The target was a bacterial HicB-like antitoxin domain-containing protein, from a toxin-antitoxin system.

Target sequence: MSYRIRLLETEEGWSVSCLDLPGCHSQGANRDEALANIREAIALWLEVEAEEGGVRSVETMELAI

Starting antibody Fv, numbered sequentially along each chain: VH: QVQLVQSGAEVKKPGSSVKVSCKASGGSSRIGSISWVRQAPGQGLEWMGWILSAIDDTNYAQKFQGRVIITADESSNTAYMELNSLKSEDTAVYYCAKKEITGRSEIFGGLVITLSIWGQGTMVTVSS VL: DIVLTQTPLSLPVSLGDQASISCRSSQSVSEFSGSSSLHWYLQKPGQSPKLLIYKISDRFSGVPDRFSGSGSGTDFTLKISRVEAEDLGVYFCSQRSPSYEITFGAGTKLELK

Predicted structure:
């Protein structure tokens, strides 16, 4: 099983989001730390979802503005 | 509330193996992701490794690589730590600790994961 | 590997005293560290460790407000404004590396004079 992630580098550190899991974010002071942290975050996000549920459907769309 | 209950104390001979169990109970009682930490008599805490059950991933401290096996059985809500080729310096209390989301960072909202629930400990004595 | 240096290793106090425990890390902690931030655990005599403070200064559920954490960079402090008997035990700082290893400081024993 693989998950898509988005890494953002800033002057102050790295932000990481799992695109496939709503609200699953992590961060790190450097790239290696951010990657380690998002892997752990994905696992724990999946544990909480298995215990509590909550997502009923997922829609992806383009919004004209 | 989730509680972690560990198996009882063990006395082992050098060269043998020990397998300590850690069972989740109470609340919505899933075993989830578990770290193992040991404490030799009068000493500090030493991390041994962890399992991330949801993604079937294990990581071991370099000191224990090749000697430790950490597993989890979701159907019985139990994690296990097996330590092989025991030596007298492996005499310690062995703790399991559950990884949990304890908060989020303010900057990016990143999940903060800590060891918030600990088992009662299992004394393993290695002597001839 | 991360090295956490705690001082003092033993801190004798009287009940009601203010106590201050230091932890110095070989790896800097920032607002971006998240789970790799600095955490504090308390191990009371005969008990397992318990999470006390996470992410430098956030008190875990049920932790009294007489406990406070502070620090930045490599220098961190845990303070107890008025020591109670239930606060006696060993305090450990902890930090996780990018290689997933968790390091604990050697511990500071808070004990009666």
């Amino acid at each position: 099983m693989s998950y898509r992630i988005r890494l953002l580098e800033t002057e102050e550190g790295w932000s990481v989001s799992c695109l496939d899991l709503p609200g699953c974010h992590s961060q790190g002071a450097n790239r290696d730390e951010a990657l380690a942290n998002i892997r752990e975050a994905i696992a724990l996000w999946l544990e909480v979802e298995a215990e509590e549920g909550g997502v009923r459907s997922v829609e992806t769309m383009e919004l004209a503005i | 509330q989730v509680q972690l209950v560990q198996s009882g104390a063990e006395v082992k001979k050098p060269g043998s193996s020990v397998k300590v169990s850690c069972k989740a109970s109470g609340g919505s009682s899933r075993i989830g992701s578990i770290s193992w930490v040991r404490q030799a008599p009068g000493q500090g805490l030493e991390w041994m490794g962890w399992i991330l059950s949801a993604i079937d991933d294990t990581n071991y401290a370099q000191k224990f690589q090749g000697r430790v096996i950490i597993t989890a059985d979701e159907s019985s809500n139990t994690a296990y730590m097996e330590l092989n080729s025991l030596k007298s310096e492996d005499t310690a209390v062995y703790y399991c600790a559950k990884k949990e989301i304890t908060g989020r960072s303010e900057i990016f909202g990143g999940l903060v994961i800590t060891l918030s629930i600990w088992g009662q400990g299992t004394m393993v004595t290695v002597s001839s | 590997d991360i090295v956490l240096t705690q001082t003092p290793l033993s801190l004798p106090v009287s009940l009601g005293d203010q106590a201050s425990i230091s932890c110095r890390s070989s790896q800097s902690v920032s607002e971006f560290s998240g789970s790799s931030s600095l955490h504090w655990y308390l191990q009371k005599p005969g008990q397992s460790p318990k999470l006390l403070i996470y992410k430098i200064s956030d008190r875990f559920s049920g932790v009294p407000d007489r406990f406070s954490g502070s620090g930045s960079g490599t220098d961190f402090t845990l303070k107890i404004s008025r020591v109670e008997a239930e606060d006696l035990g060993v305090y450990f700082c902890s930090q996780r590396s990018p290689s997933y290893e968790i390091t604990f400081g050697a511990g500071t024993k808070l004990e009666l004079k």

All structures and binding effects described here were computed, not measured.

## Design 1: heavy-chain 55, 109 and 110

The heavy-chain mutations were I to N at position 55, G to S at 109 and G to K at 110. I55 had rested against target R39 and A43, G109 had grazed H25 and Q27, and G110's backbone had hydrogen-bonded to Q27.

Together they severely impaired predicted binding to the target. No reliable pose emerged, but lysine may have been too bulky for a glycine site.

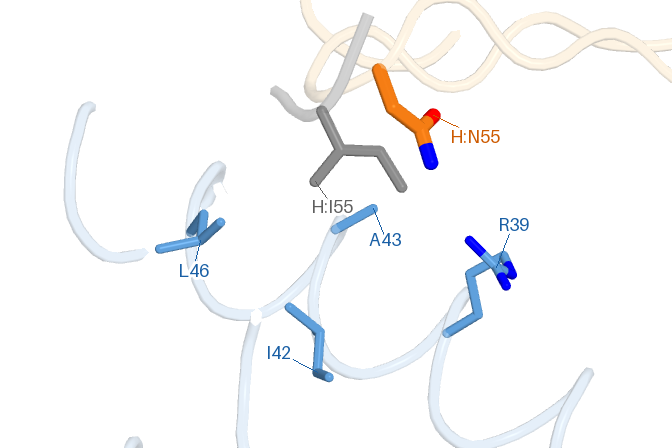
Heavy-chain I to N at position 55 near target R39 and A43, with the old side chain gray, the new one orange and target residues blue. Dashes in these pictures mark polar contacts in a single prediction; some don't hold up in repeat predictions, and the text doesn't count them.

## Design 2: heavy-chain 32 and 104, light-chain 32

This design combined heavy-chain G to N at position 32 and R to H at 104 with light-chain F to N at 32. The glycine had brushed target E47, R104 had hydrogen-bonded to G23's backbone, and F32 had touched E12 and paired backbones with G28.

The variant probably bound much less strongly, by prediction. Its placement was uncertain; histidine perhaps lacked arginine's reach.

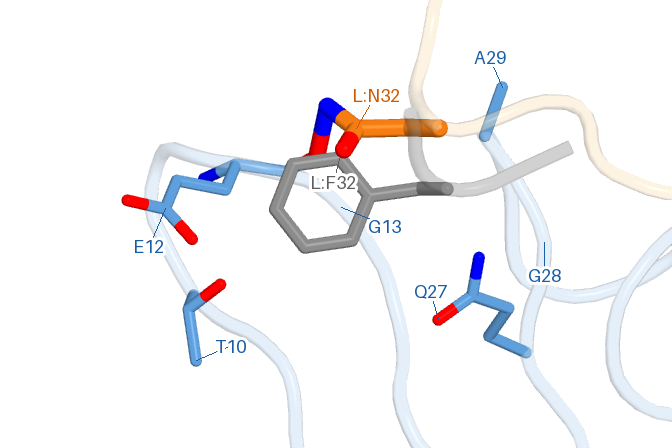
Light-chain F to N at position 32 near target E12 and G28.

## Design 3: heavy-chain 110 and 113, light-chain 31

Heavy-chain G to K at position 110 and I to F at 113 accompanied light-chain E to D at 31. G110 and E31 had made backbone hydrogen bonds to target Q27, while I113 had sat against E40, A41 and L44.

With these mutations, predicted binding was far poorer. The pose was unresolved, though either larger side chain could have crowded the interface.

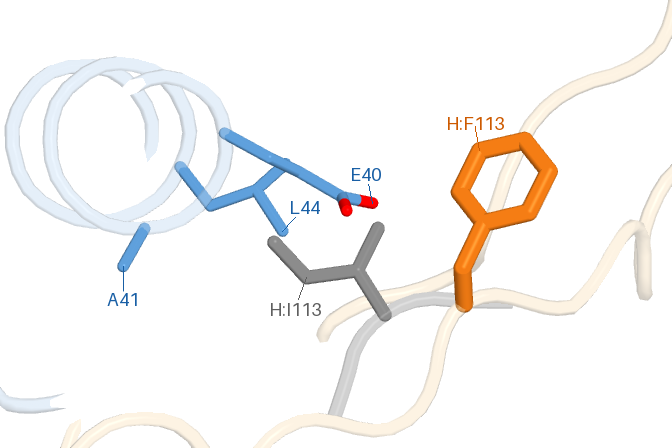
Heavy-chain I to F at position 113 near target E40, A41 and L44.

## Design 4: heavy-chain 105, light-chain 36

The mutations were heavy-chain S to A at position 105 and light-chain S to L at 36. S105 had skimmed target Q27, and S36 had hydrogen-bonded to E33 and N37.

The template was predicted to remain much the better binder. The variant had no dependable pose, possibly because both hydroxyls were gone from polar surroundings.

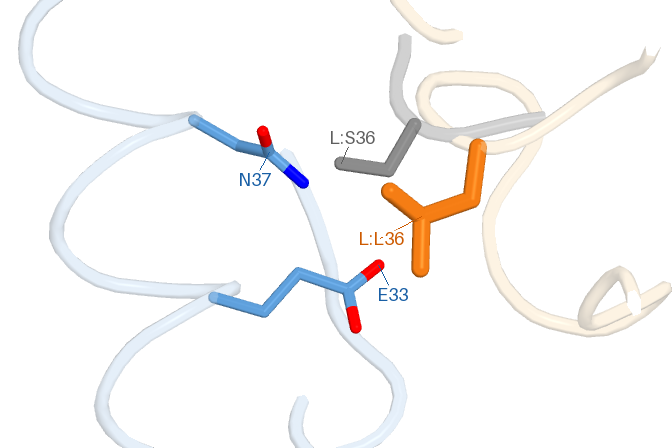
Light-chain S to L at position 36 near target E33 and N37.

## Design 5: heavy-chain 33, light-chain 31

Heavy-chain S to L at position 33 came with light-chain E to A at 31. S33 had hydrogen-bonded to target E47 through backbone and side chain, and E31's backbone had bonded to Q27.

According to the structural model, binding decreased sharply. The complex could not be placed reliably, but leucine had no hydroxyl to offer E47.

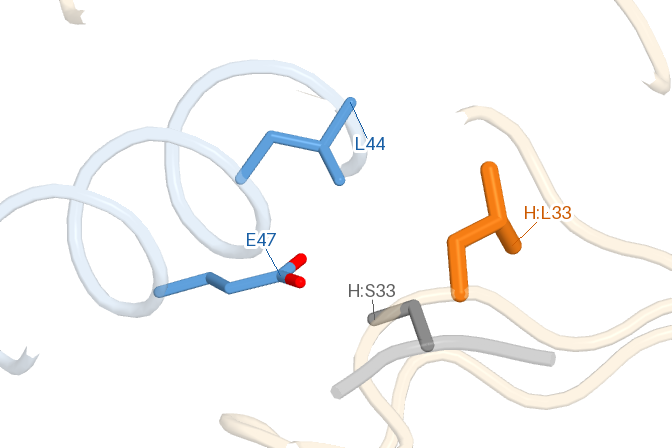
Heavy-chain S to L at position 33 near target L44 and E47.

## Design 6: heavy-chain 101, light-chain 32

This design paired heavy-chain I to N at position 101 with light-chain F to H at 32. I101 had leaned on target L44, and F32 had contacted E12 and G28.

The pair greatly weakened predicted binding and left no convincing pose. Both replacements were more polar, which may have cost hydrophobic packing.

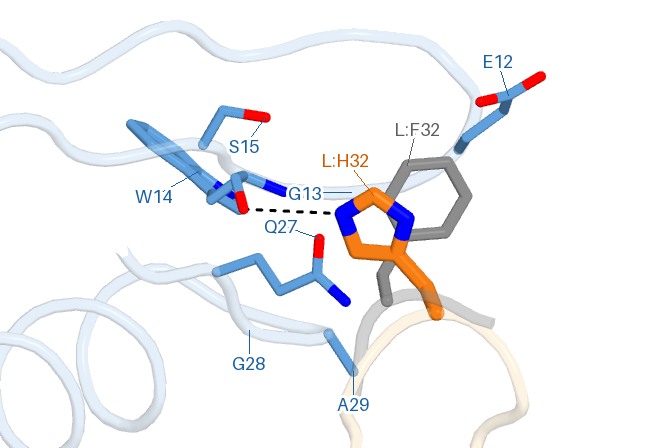
Light-chain F to H at position 32 near target E12, G13 and G28.

## Design 7: heavy-chain 57 and 110, light-chain 35

Heavy-chain D to E at position 57 and G to A at 110 joined light-chain S to N at 35. D57 had formed a salt bridge with target R39, G110's backbone had bonded to Q27, and S35 had only brushed N37 and E40.

The variant was predicted to bind more strongly and became the template. E57 kept the salt bridge, A110 nestled against target S26 and Q27, and N35 touched N37 and hydrogen-bonded to E40. Heavy-chain L111 also reached target W45, although light-chain backbone bonds to G28 and N37 were lost. Modest side-chain growth probably improved the fit, but no single mutation could be credited.

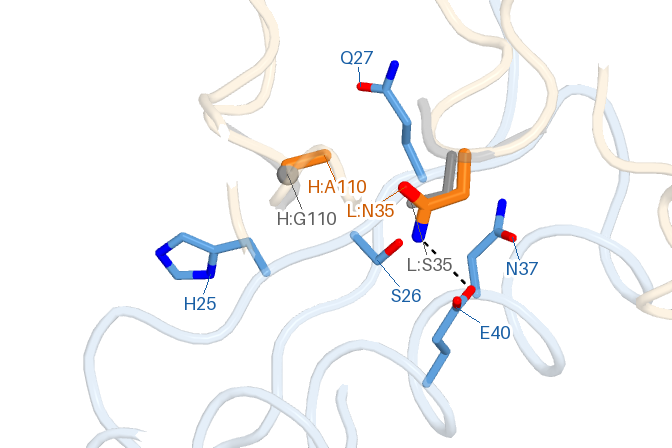
Heavy-chain G to A at position 110 and light-chain S to N at 35 near target S26, Q27, N37 and E40.

## Design 8: heavy-chain 104 and 105

The heavy-chain mutations were R to N at position 104 and S to R at 105. In the template, R104 had hydrogen-bonded to target G23's backbone and S105 to Q27.

With both made, binding was expected to be far poorer. No trustworthy pose remained; moving the long side chain one position along may have broken both bonds.

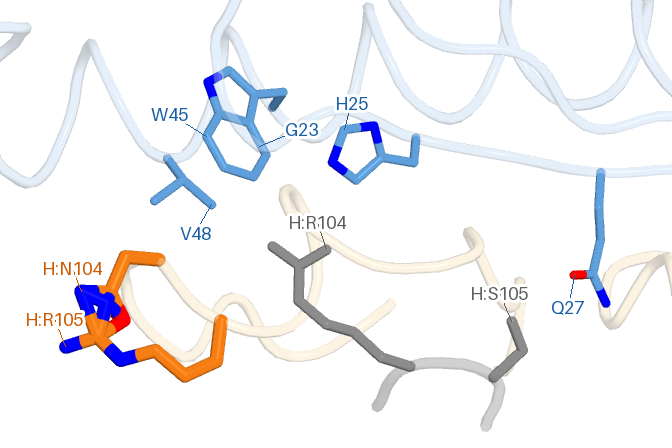
Heavy-chain R to N at position 104 and S to R at 105, overlaid on the template's pose near target G23 and Q27.

## Design 9: heavy-chain 111, light-chain 32

Heavy-chain L to G at position 111 accompanied light-chain F to I at 32. L111 had packed against target C24, A41 and W45 and paired backbones with H25, while F32 had touched E12.

The template stayed far ahead in predicted binding. The variant's pose was uncertain, but glycine would presumably have left a hydrophobic hollow empty.

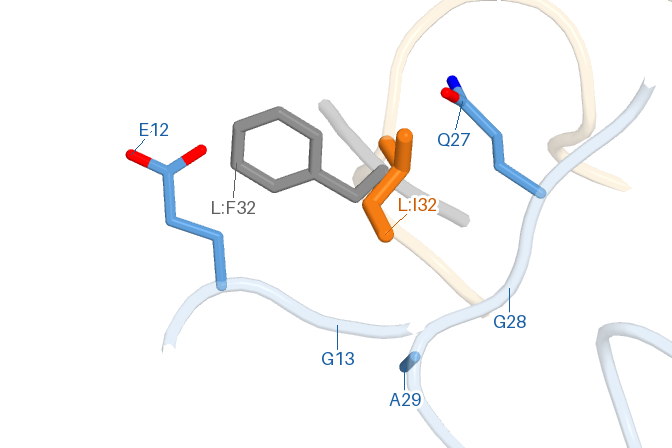
Light-chain F to I at position 32 near target E12 and G28.

## Design 10: heavy-chain 105, light-chain 96

This design combined heavy-chain S to T at position 105 and light-chain R to K at 96. S105 had hydrogen-bonded to target Q27, while R96 had bonded to N37 and formed a salt bridge with E40.

In the model, binding fell steeply. The pose shifted, T105 made no stable contact, and K96 kept N37 but lost E40. Even these conservative swaps apparently disturbed the hydrogen-bond geometry.

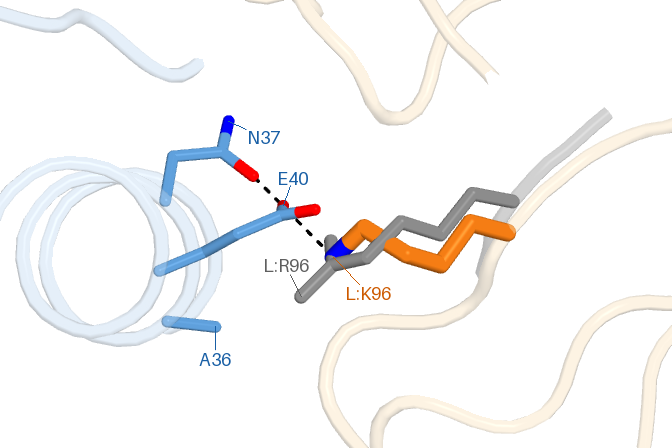
Light-chain R to K at position 96 near target N37 and E40.

## Design 11: heavy-chain 101 and 111

The heavy-chain mutations were I to M at position 101 and L to I at 111. I101 had touched target L44, and L111 had contacted C24, H25, A41 and W45.

These badly impaired predicted binding. In a shifted pose, M101 reached target L44, W45 and V48, but I111 had no lasting contact. Branching next to the backbone may have suited that site poorly.

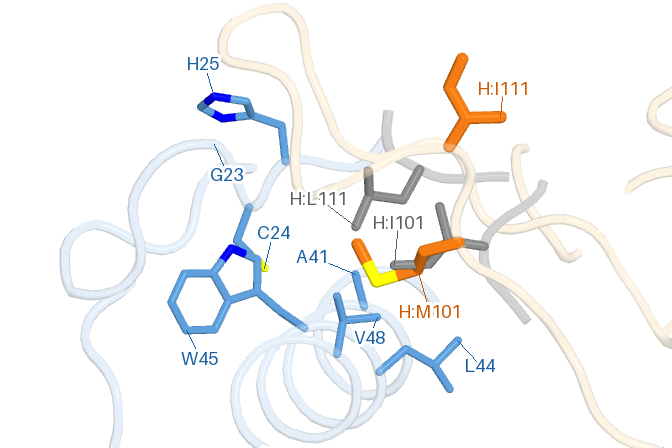
Heavy-chain I to M at position 101 and L to I at 111 near target H25, L44 and W45.

## Design 12: heavy-chain 33 and 111

Heavy-chain S to I at position 33 came with L to M at 111. S33 had hydrogen-bonded to target E47, and L111 had lain among C24, A41 and W45.

The variant was predicted to bind far less strongly, with no reliable pose. Isoleucine, like leucine earlier, lacked a hydroxyl for E47, and methionine may not have matched L111's shape.

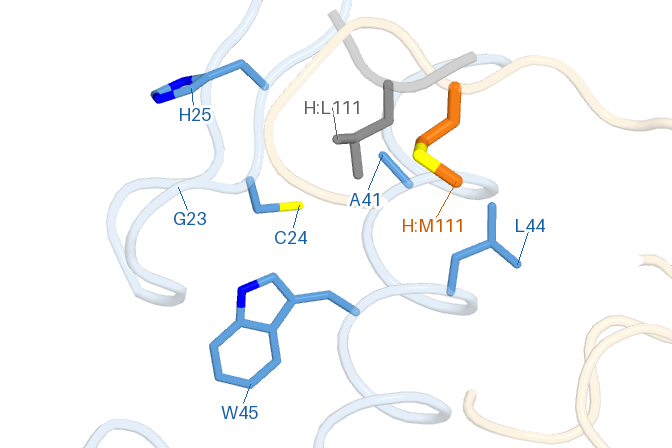
Heavy-chain L to M at position 111 near target C24, A41 and W45.

## Design 13: heavy-chain 32, 57 and 110

The heavy-chain mutations were G to D at position 32, E to Y at 57 and A to G at 110. G32 had grazed target E47, E57 had paired with R39, and A110 had touched S26 and Q27.

With all three, computed binding was much poorer. D32 sat against the like-charged E47, Y57 touched R39 without a salt bridge, and G110 traded packing for its earlier backbone bond to Q27. Unfavorable electrostatics probably contributed.

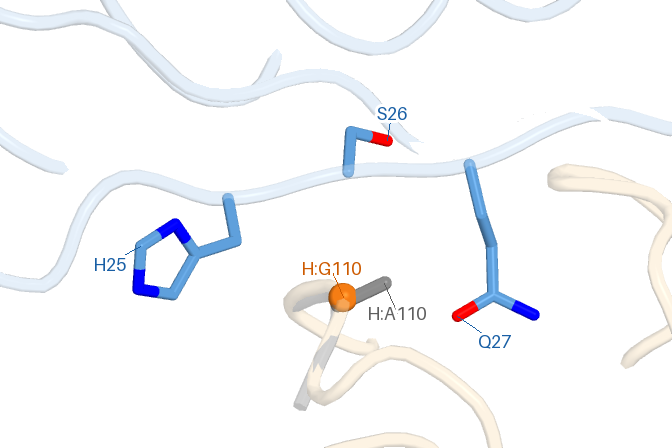
Heavy-chain A to G at position 110 near target S26 and Q27.

## Design 14: heavy-chain 29 and 101, light-chain 32

Heavy-chain S to F at position 29 and I to R at 101 joined light-chain F to N at 32. These residues had, respectively, skimmed target E51, packed against L44 and touched E12.

The template was expected to bind far better. The pose was unresolved, though a charge beside target L44 may have been costly.

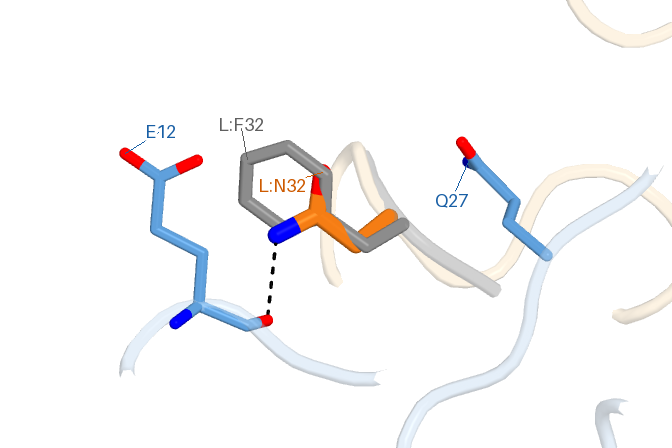
Light-chain F to N at position 32 near target E12 and Q27.

## Design 15: light-chain 34 and 100

The light-chain mutations were G to V at position 34 and Y to R at 100. G34 had brushed target Q27 and N37, while Y100 had no consistent contact in the template.

According to the structural model, binding increased, and this design became the template. V34 packed against target Q27, whereas R100 only grazed A36. Elsewhere, heavy-chain S28 bonded to target E51's backbone and I101 reached W45, while light-chain E31 lost its bond to Q27. Valine plausibly filled spare space, though neither mutation was tested alone.

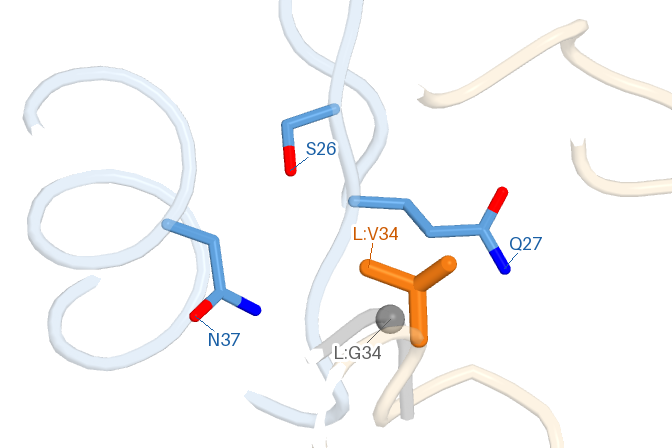
Light-chain G to V at position 34 near target Q27 and N37.

## Design 16: heavy-chain 100 and 101

The heavy-chain mutations were E to M at position 100 and I to N at 101. E100 had lightly touched target L44, and I101 had rested on L44 and W45.

The pair strongly impaired predicted binding. Neither new residue held a contact, and heavy-chain R104, S105 and F108 lost contacts with target G23, Q27 and S15. Losing hydrophobic support may have loosened the loop.

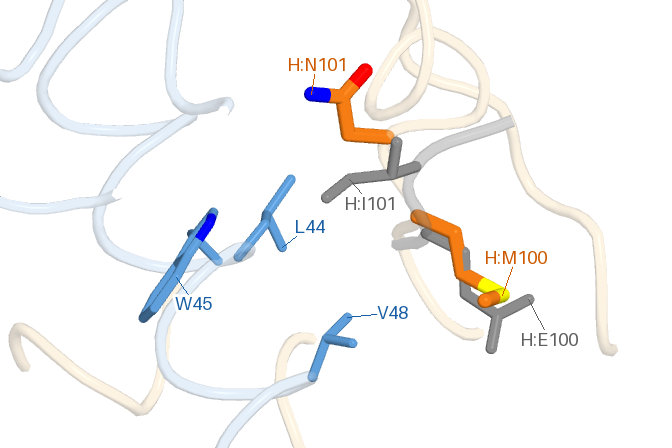
Heavy-chain E to M at position 100 and I to N at 101 near target L44 and W45.

## What the predictions favor

Design 15 was the best overall, with a confidently modelled interface and far better predicted binding than the start. It carried heavy-chain E57 and A110 and light-chain V34, N35 and R100.

Final sequence: VH: QVQLVQSGAEVKKPGSSVKVSCKASGGSSRIGSISWVRQAPGQGLEWMGWILSAIDETNYAQKFQGRVIITADESSNTAYMELNSLKSEDTAVYYCAKKEITGRSEIFGALVITLSIWGQGTMVTVSS VL: DIVLTQTPLSLPVSLGDQASISCRSSQSVSEFSVNSSLHWYLQKPGQSPKLLIYKISDRFSGVPDRFSGSGSGTDFTLKISRVEAEDLGVYFCSQRSPSREITFGAGTKLELK

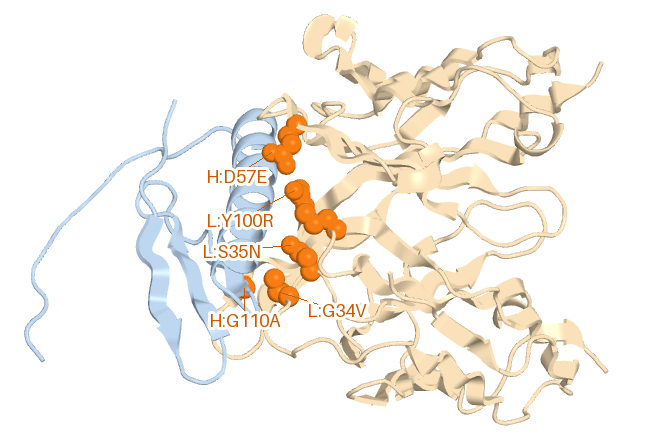
The final complex, with the target pale blue, the binder pale orange and side chains differing from the start as orange spheres.

Mutations always came in groups, so preferences at single positions remain inferences. The predictions favored hydrophobic heavy-chain L111, I101 and I113 against target A41, L44 and W45, with L111 also pairing backbones with H25. They favored aromatic light-chain F32 beside target E12 and G13, and compact heavy-chain A110 and light-chain V34 against Q27.

Around that core, the favored charges were complementary: acidic heavy-chain E57 for target R39, basic heavy-chain K99 and light-chain R96 for E40, and heavy-chain K98 for E51. Hydrogen bonds came from heavy-chain S33 to target E47, R104 to G23 and S105 to Q27, and from light-chain N35 to N37.

The predictions argued against lysine at heavy-chain 110, acid beside target E47, polar residues at heavy-chain 101, hydrophobic replacements for hydrogen-bonding serines, and even close substitutes for heavy-chain L111. They favored keeping those anchors and adding modest bulk where small residues sat close to the target.